# Side-chain changes in a nanobody against a DUF4936 protein

## The starting design

The starting design is a nanobody (VHH) of 118 residues, set against a DUF4936 family protein from Craterilacuibacter, or possibly one domain of it. All structures and outcomes here are computed, so any change in binding is a prediction and not a measurement.

Target sequence: MTSLYIYYRPPQATAKLAQKISAMQAALAQESGIQGQLLRRCDDANTWMEVYPGIKQREVFGQALAQLLACHGLDEACGERHAEWFEYWPLEGTED

Starting nanobody: EVQLVESGGGLVQPGGSLRLSCAASDYLFSGNVMGWYRQAPGKGREFVAAISVGGSTKYADSVKGRFTISRDNSKNTVYLQMNSLRAEDTAVYYCAAISVGSILRFYWGQGTQVTVSS

Folding the sequences together gives this model.
């Protein structure tokens, strides 16, 4: 089980761009069952983050995301996107 | 080295067909969604079609039923079969690779011109 975090600074951080991302996230939720979030950094409203929790098949999800970014016209509008994949780490050791 | 190279563009009459090809380096092709975009004079670049590694496709509404994207993983090549061409299909067509690694990035070819004219 993994989560995907994508952050960037759009050249023009507009409400229209946020609406495009939200529409893409809704389509992705319909295809994948993973509802994403779009966040703004508290100290810098021009830094945005997308969060996709509970991914079971990383490669499948990444392909679906890539196709939807393409067909929703999100190829250049966000600038350089930094993507980081995190896995759940069960810290409690199980004895016996 | 790291390249996307389009070919197959040209001049064609309305109602005609063309097949575009895009040869990609292994780095850009392997594991990535491949796609086609186009840009007409005075307009922004617009999505045409995309295909996943597994063959799932998406198309812009304006080309559905007329264009077909395909890929040959053994040749690192993606194709766009364009049928029933119209004047409004006139544009520079760009191959794209969409990488989802530590940087989520679109990579672009140089483009190939398609002109639909009498």
């Amino acid at each position: 089980m993994t989560s995907l975090y994508i952050y960037y600074r759009p050249p023009q951080a507009t409400a229209k761009l946020a609406q495009k991302i939200s529409a893409m996230q809704a389509a992705l939720a319909q295809e994948s069952g993973i509802q994403g979030q779009l966040l703004r950094r508290c100290d810098d409203a021009n830094t945005w983050m997308e969060v996709y929790p509970g991914i079971k098949q990383r490669e499948v999800f990444g392909q679906a995301l890539a196709q939807l970014l393409a067909c929703h016209g999100l190829d250049e509008a966000c600038g350089e996107r930094h993507a980081e994949w995190f896995e759940y780490w069960p810290l409690e050791g199980t004895e016996d | 080295e790291v390249q996307l190279v389009e070919s197959g563009g040209g001049l064609v009459q309305p109602g005609g067909s063309l097949r575009l090809s895009c040869a990609a380096s292994d780095y850009l092709f392997s594991g990535n969604v491949m796609g086609w975009y186009r840009q007409a004079p005075g307009k922004g670049r617009e999505f045409v079609a995309a295909i996943s590694v597994g063959g799932s496709t998406k198309y812009a509404d304006s080309v559905k039923g007329r264009f077909t994207i395909s890929r040959d993983n053994s040749k690192n090549t993606v194709y766009l079969q364009m049928n029933s061409l119209r004047a409004e299909d006139t544009a520079v067509y760009y191959c794209a690779a969409i990488s989802v690694g530590s940087i989520l990035r679109f990579y672009w070819g140089q483009g190939t011109q398609v002109t639909v004219s009498s």

Positions are numbered sequentially along each chain, without an antibody numbering scheme.

The nanobody lies across a target helix and reaches the loop and strand beyond it. V33 of CDR1 rests on the helix at Q63, A66 and Q67. CDR2 makes backbone hydrogen bonds to the target's Q63 and Q67, and its K58 forms a salt bridge with the target's E31. In the framework, Y37 and F47 cover the target's A70, W108 meets the target's D75, and R45 pairs with the target's E76.

CDR3 bonds backbone to backbone with the target's A83 and R81, through S102 and L104 respectively. Its R105 forms a salt bridge with the target's E80, and its F106 lies against the target's L69, A70 and D75.

## L to I at position 104

Changing L to I at position 104, in CDR3, ranks better. The leucine lies against the target's L69 and R81. The isoleucine keeps the R81 contact and backbone bond, but reaches the target's I6 and A83 in place of L69. Isoleucine branches close to the backbone and favors extended conformations, which may suit a residue lying beside a target strand. This variant becomes the best design so far.

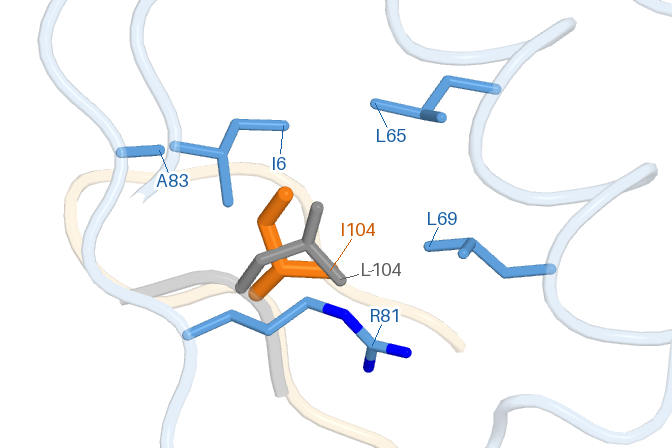
L to I at position 104 near the target's I6, L69, R81 and A83, with the old side chain gray, the new one orange and target residues blue. Here and below, any dashes link polar atoms that lie close in one sampled model; only those that persist from model to model count as bonds in the text.

## K to R at position 58

With K changed to R at position 58, in CDR2, the design is predicted to bind more weakly. Arginine keeps the salt bridge to the target's E31 and the contacts with Q67 and L68, and even adds a hydrogen bond to Q67. The contacts do not explain the loss, though the broader guanidinium group may fit less comfortably. The lysine stays.

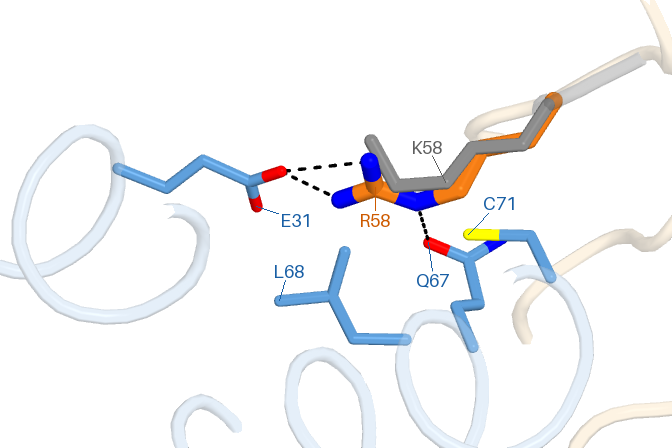
K to R at position 58, with the target's E31, Q67, L68 and C71.

## K to E at position 58 and S to V at 102

Together, K to E at position 58 and S to V at 102 are predicted to be severely damaging. The glutamate puts a negative charge beside the target's E31, where there was a salt bridge, and gives up the contacts with Q67 and L68. The binder's V102 keeps the backbone bond to the target's A83. Charge repulsion is the likelier cause, though it is not tested alone, and both changes are dropped.

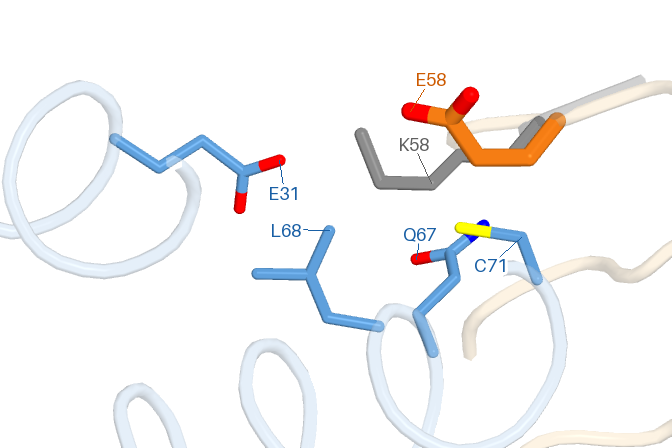
K to E at position 58, with the target's E31, Q67, L68 and C71.

## I to L at position 51, S to A at 102, I to L at 104 and F to E at 106

This variant combines I to L at position 51, S to A at 102, I to L at 104 and F to E at 106, and it ranks far lower. The pose shifts. CDR3 loses its backbone bonds to the target's R81 and A83, with A102 now meeting the target's D75, and neither L104 nor E106 holds a lasting contact. The binder's R45 also loses its salt bridge, while position 51 remains at the fringe.

Leucine at 104 makes good contacts in the starting design, so it is unlikely to be the whole cause. A carboxylate replacing the ring at 106, beside the target's nonpolar L69 and acidic D75, is a plausible culprit. Nothing is kept.

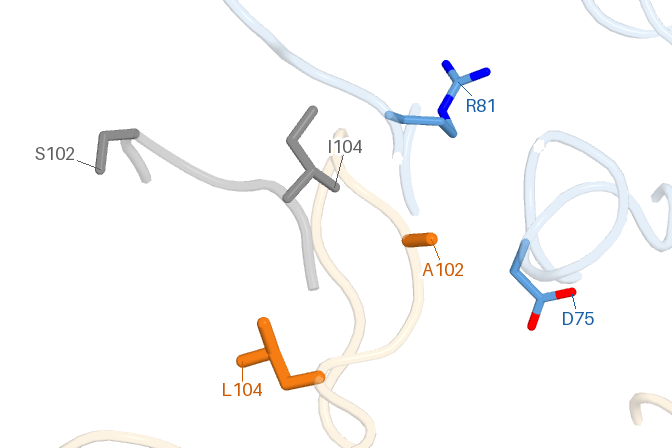
I to L at position 104 and S to A at 102 near the target's D75 and R81, with the old binder laid onto the new pose.

## T to Q at position 57 and I to L at 98

The pairing of T to Q at position 57 with I to L at 98 ranks worse. Either residue at 57 only grazes the target's Q67, and either residue at 98, in CDR3, rests on the target's A66. These contacts offer no explanation, and neither change is retained.

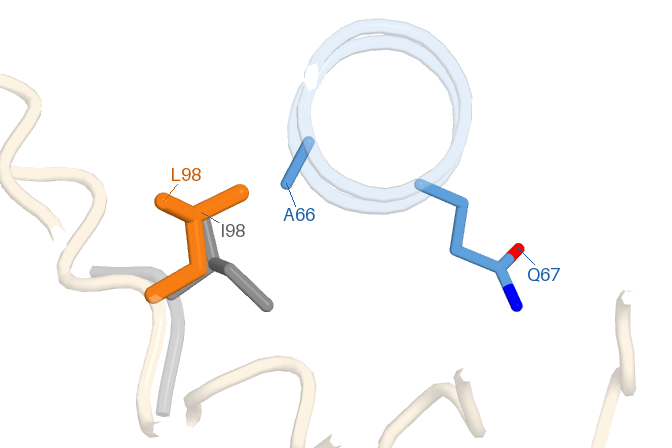
I to L at position 98, with the target's A66 and Q67.

## S to V at position 52 and S to T at 99

Changing S to V at position 52 and S to T at 99 is predicted to be advantageous. The serine at 52 touches only the target's Q63, whereas valine spans Q63 and Q67. The backbone of the binder's A50 gains a hydrogen bond to Q67, although I104 loses its packing against the target's R81.

Glutamine has a nonpolar stem beneath its amide, and valine may cover those stems better than serine does. Position 99 makes no consistent contact before or after, but an indirect contribution cannot be excluded. Both changes enter the best design so far.

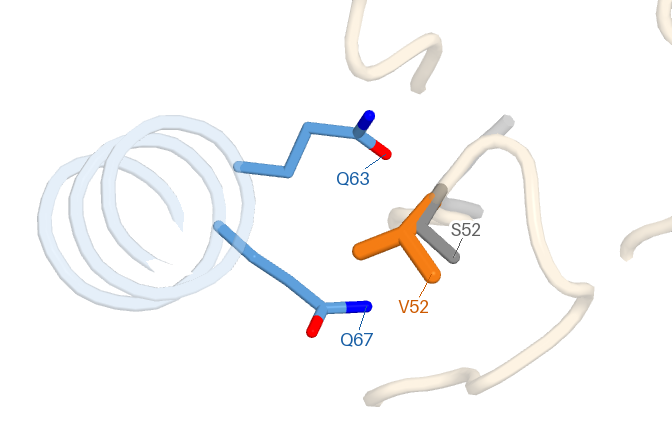
S to V at position 52, with the target's Q63 and Q67.

## T to P at position 57 and S to D at 102

A variant with T to P at position 57 and S to D at 102 ranks lower. Proline, like threonine, only brushes the target's Q67, and aspartate preserves the backbone bond to the target's A83. Elsewhere, the binder's K58 gains contact with the target's C71, while I104 loses the target's I6. Proline may constrain CDR2, but the contacts give no clear cause. The pair is set aside.

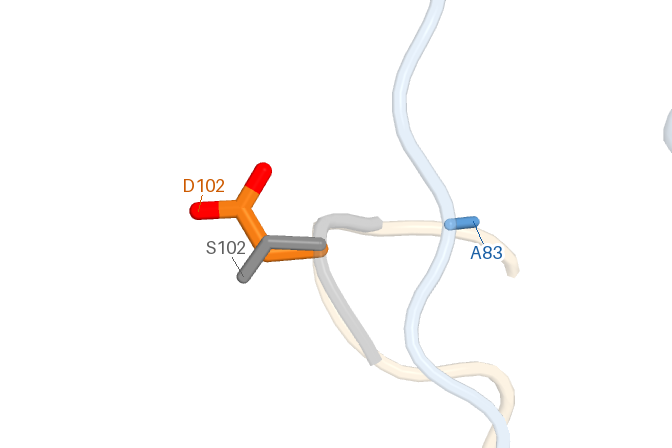
S to D at position 102, beside the target's A83.

## A to N at position 50, K to R at 58, I to Y at 103 and F to Y at 106

With A to N at position 50, K to R at 58, I to Y at 103 and F to Y at 106, predicted binding is much weaker. N50 hydrogen-bonds to the target's Q67, R58 keeps the salt bridge, and Y103 adds the target's E80 to an existing contact with H82. However, Y106 loses the target's L69 and A70, retaining only D75. The binder's V33 also leaves the target's A66 and Q67, and I104 leaves I6.

New polar contacts seem not to repay the lost nonpolar packing, although no single change can be blamed. All are discarded.

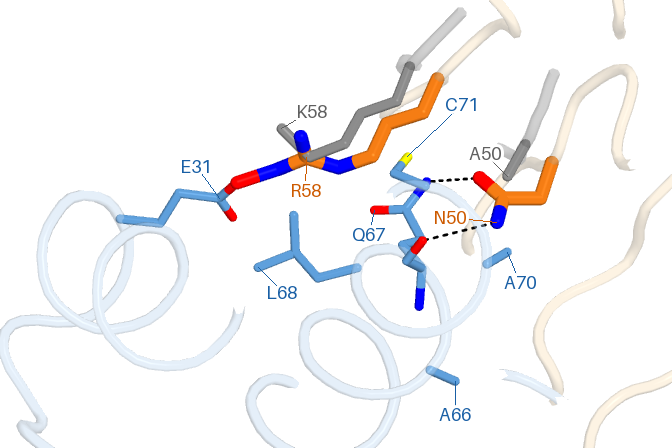
K to R at position 58 and A to N at 50, with the target's E31, Q67, L68 and C71.

## S to D at position 102

On its own, S to D at position 102 is predicted to be tolerated, with about the same rank. The bond to the target's A83 uses backbone atoms, which is probably why it survives the new side chain. This suggests that the earlier loss with P57 and D102 involved the proline or the combination. The best design so far keeps its serine.

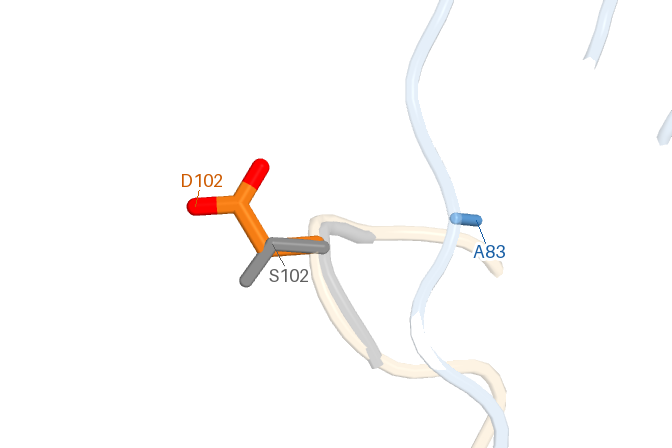
S to D at position 102, next to the target's A83.

## V to W at position 52

Changing V to W at position 52 ranks far worse. Valine sits against the target's Q63 and Q67, but with tryptophan the complex cannot be placed reliably, so there are no new contacts to interpret. The indole is probably too large for a site so close to the helix. Valine remains.

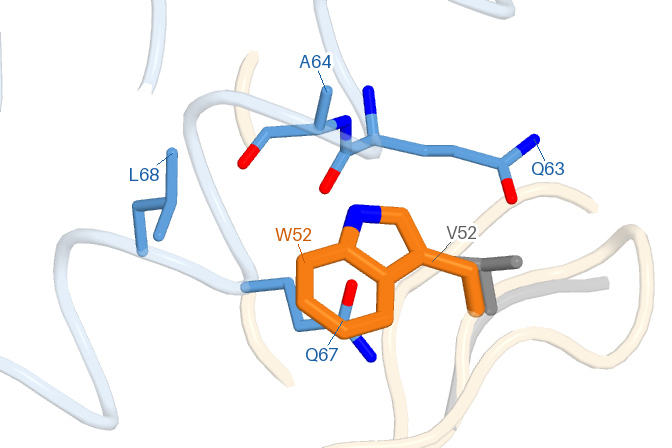
V to W at position 52 near the target's Q63, A64, Q67 and L68, with the variant laid onto the earlier design's pose.

## K to R at position 58, with V52 and T99 in place

In this newer background, K to R at position 58 again ranks lower and is dropped. Arginine retains the lysine's contacts, and adds a hydrogen bond to the target's Q67 and packing against C71. Extra contacts evidently need not improve a design, and positive charge alone does not seem to capture what this position needs.

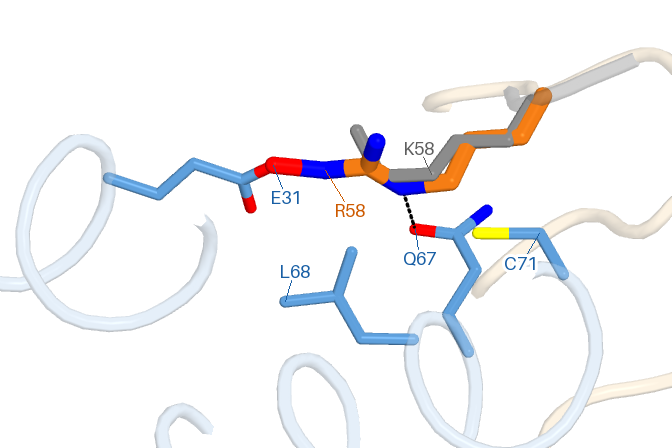
K to R at position 58, among the target's E31, Q67, L68 and C71.

## V to A at position 53 and S to D at 102

Combining V to A at position 53 with S to D at 102 leaves the rank essentially unchanged. Alanine gives up valine's packing against the target's Q63 but keeps the backbone hydrogen bond to it, and D102 still bonds to the target's A83. The side chain at 53 therefore appears dispensable. The best design so far stands.

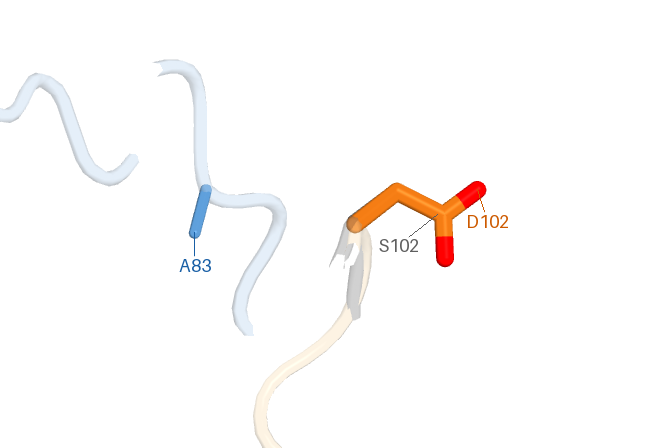
S to D at position 102, with the target's A83.

## G to L at position 31, A to V at 50, G to N at 54 and F to L at 106

Taken together, G to L at position 31, A to V at 50, G to N at 54 and F to L at 106 are predicted to be very damaging. Both glycines skim the target's Q63, while their replacements make no stable contact. V50 touches the target's Q67 but lacks alanine's backbone bond to it, and the binder's V53 loses Q63 altogether. L106 meets the target's D75 and E76, abandoning L69 and A70.

The hold on the helix seems to loosen in two places, so the blame cannot be assigned to one change. None is carried forward.

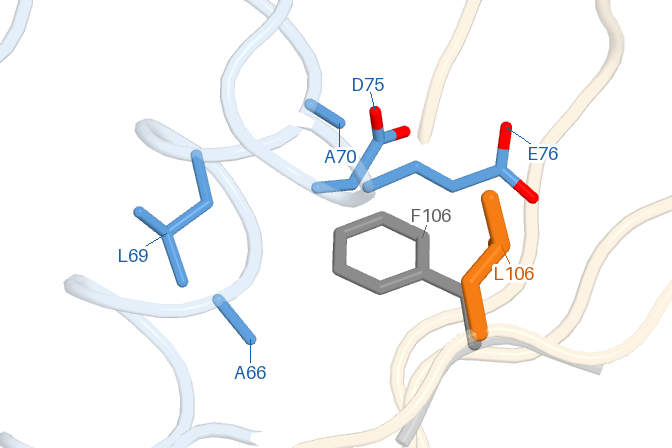
F to L at position 106, with the target's L69, A70, D75 and E76.

## G to D at position 54 and S to D at 102

G to D at position 54 together with S to D at 102 ranks about level with the best design so far, which is retained. D54 gives up only a glancing contact with the target's Q63, and D102 keeps its backbone bond. The binder's I104 loses the target's I6 at no evident cost, so that contact alone probably does not explain the earlier losses.

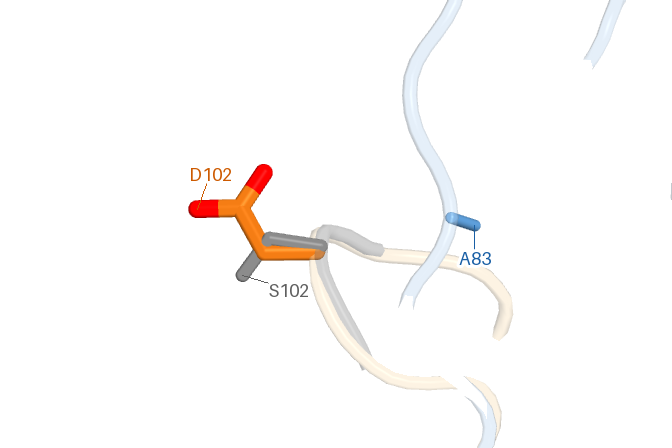
S to D at position 102, alongside the target's A83.

## V to T at position 52 and V to A at 53

The changes V to T at position 52 and V to A at 53 are predicted to be tolerated, with no clear gain or loss. Threonine has nearly the shape of valine and likewise covers the target's Q63 and Q67, while A53 keeps its backbone bond to Q63. A small branched shape may matter more at 52 than strict hydrophobicity. Both valines stay for now.

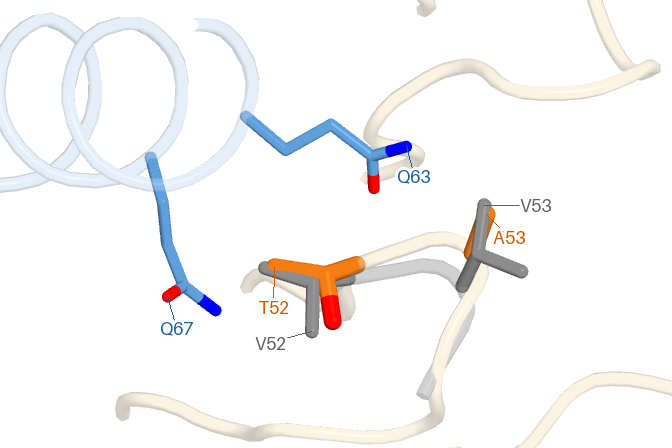
V to T at position 52 and V to A at 53, with the target's Q63 and Q67.

## G to N at position 31, V to H at 52, S to I at 56 and I to S at 104

A variant carrying G to N at position 31, V to H at 52, S to I at 56 and I to S at 104 is predicted to bind far more weakly. N31 makes a backbone bond to the target's Q63, and I56 preserves the one to Q67. H52 still touches both glutamines, but the binder's A50 loses its bond to Q67.

S104 remains bonded to the target's R81, yet gives up I6, L69 and A83, all of which isoleucine touches in the best design so far. Uncovering this nonpolar patch is a likely cost, and the bulkier histidine may add to it. The changes are dropped.

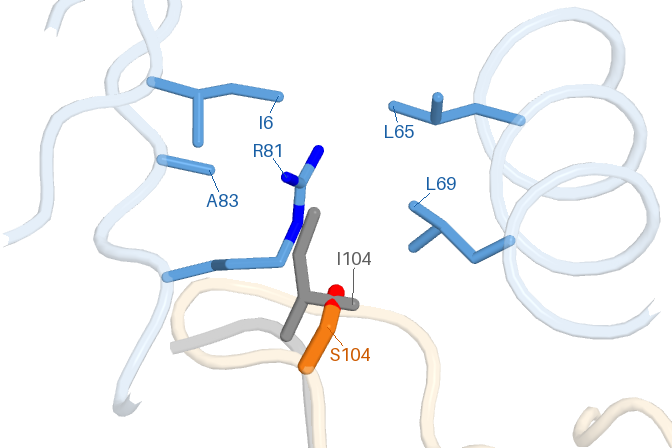
I to S at position 104, with the target's I6, L69, R81 and A83.

## V to A at position 53, T to P at 57, S to D at 102 and R to K at 105

With V to A at position 53, T to P at 57, S to D at 102 and R to K at 105, the design ranks higher. A53 and D102 keep their backbone bonds, and P57 stays at the edge of the target's Q67. The binder's R105 by now only grazes the target's E80, and lysine there makes no regular contact. K58 gains the target's C71, but it also does so in lower-ranked variants.

The contacts do not account for the improvement. A53 with D102 is neutral, and P57 with D102 is unfavorable, so K105 or an interplay among the changes may be responsible. The whole set passes into the best design so far.

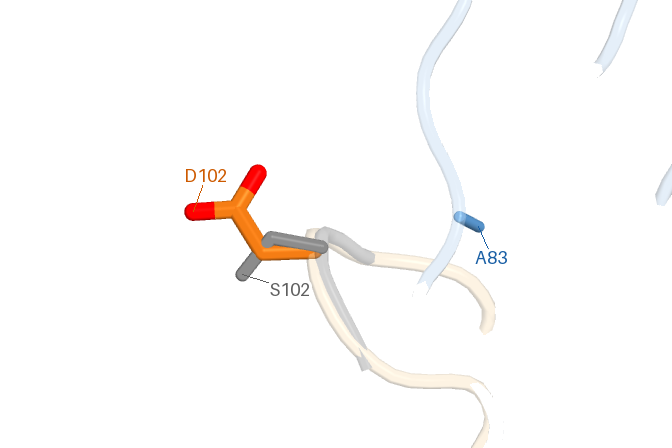
S to D at position 102, shown with the target's A83.

## G to N at position 31

Changing G to N at position 31, in CDR1, makes no real difference to the rank. In this background glycine already bonds to the target's Q63 through its backbone, and asparagine simply does the same. The glycine is kept.

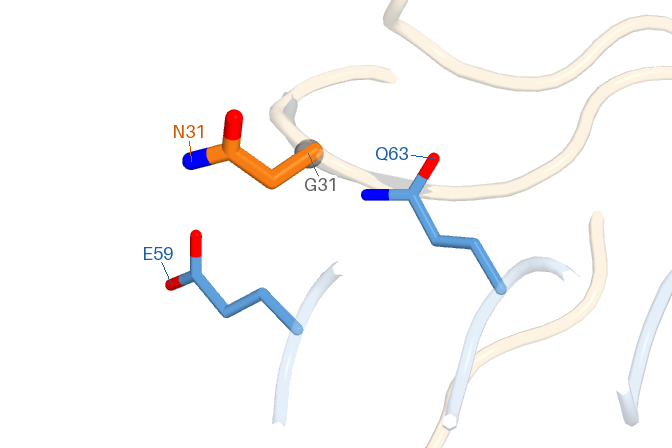
G to N at position 31, with the target's E59 and Q63.

## The best design overall

The best design carries V52, A53, P57, T99, D102, I104 and K105. It ranks far better than the start, and its interface is predicted with confidence.

Final nanobody: EVQLVESGGGLVQPGGSLRLSCAASDYLFSGNVMGWYRQAPGKGREFVAAIVAGGSPKYADSVKGRFTISRDNSKNTVYLQMNSLRAEDTAVYYCAAITVGDIIKFYWGQGTQVTVSS

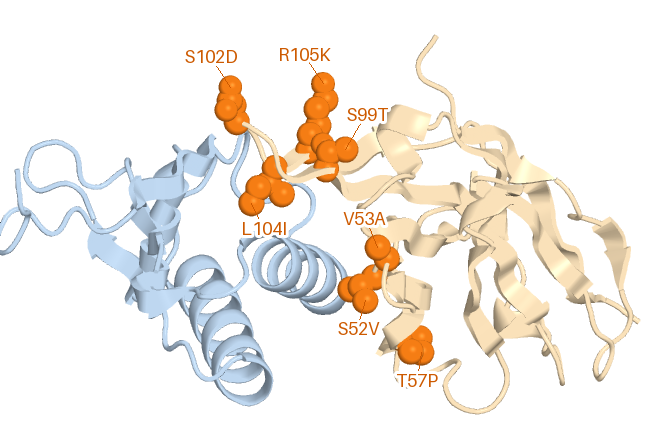
The whole final complex, with the target pale blue, the binder pale orange and the side chains that differ from the start as orange spheres.

## What this target wants from a binder

Along the target's helix, the predictions favor a close fit to Q63 and Q67, held by backbone bonds from binder positions 31, 50, 53 and 56. A small branched residue, valine or threonine, suits position 52, whereas tryptophan is strongly disfavored. Beside the target's E31, position 58 does best with lysine. Arginine ranks lower, and an acidic residue is best avoided.

In CDR3, the predictions favor backbone pairing with the target's R81 and A83, with isoleucine at 104 covering I6, L69 and A83. Phenylalanine at 106 covers the target's L69 and A70, and every variant replacing it loses those contacts and ranks far lower, though always alongside other changes. The framework's Y37, R45, F47 and W108 complete the modelled interface but are never varied.

Positions 31, 53, 54 and 102 each accept at least one alternative side chain. Overall, the predictions favor preserving the backbone bonds and nonpolar packing over adding bulk or extra side-chain hydrogen bonds.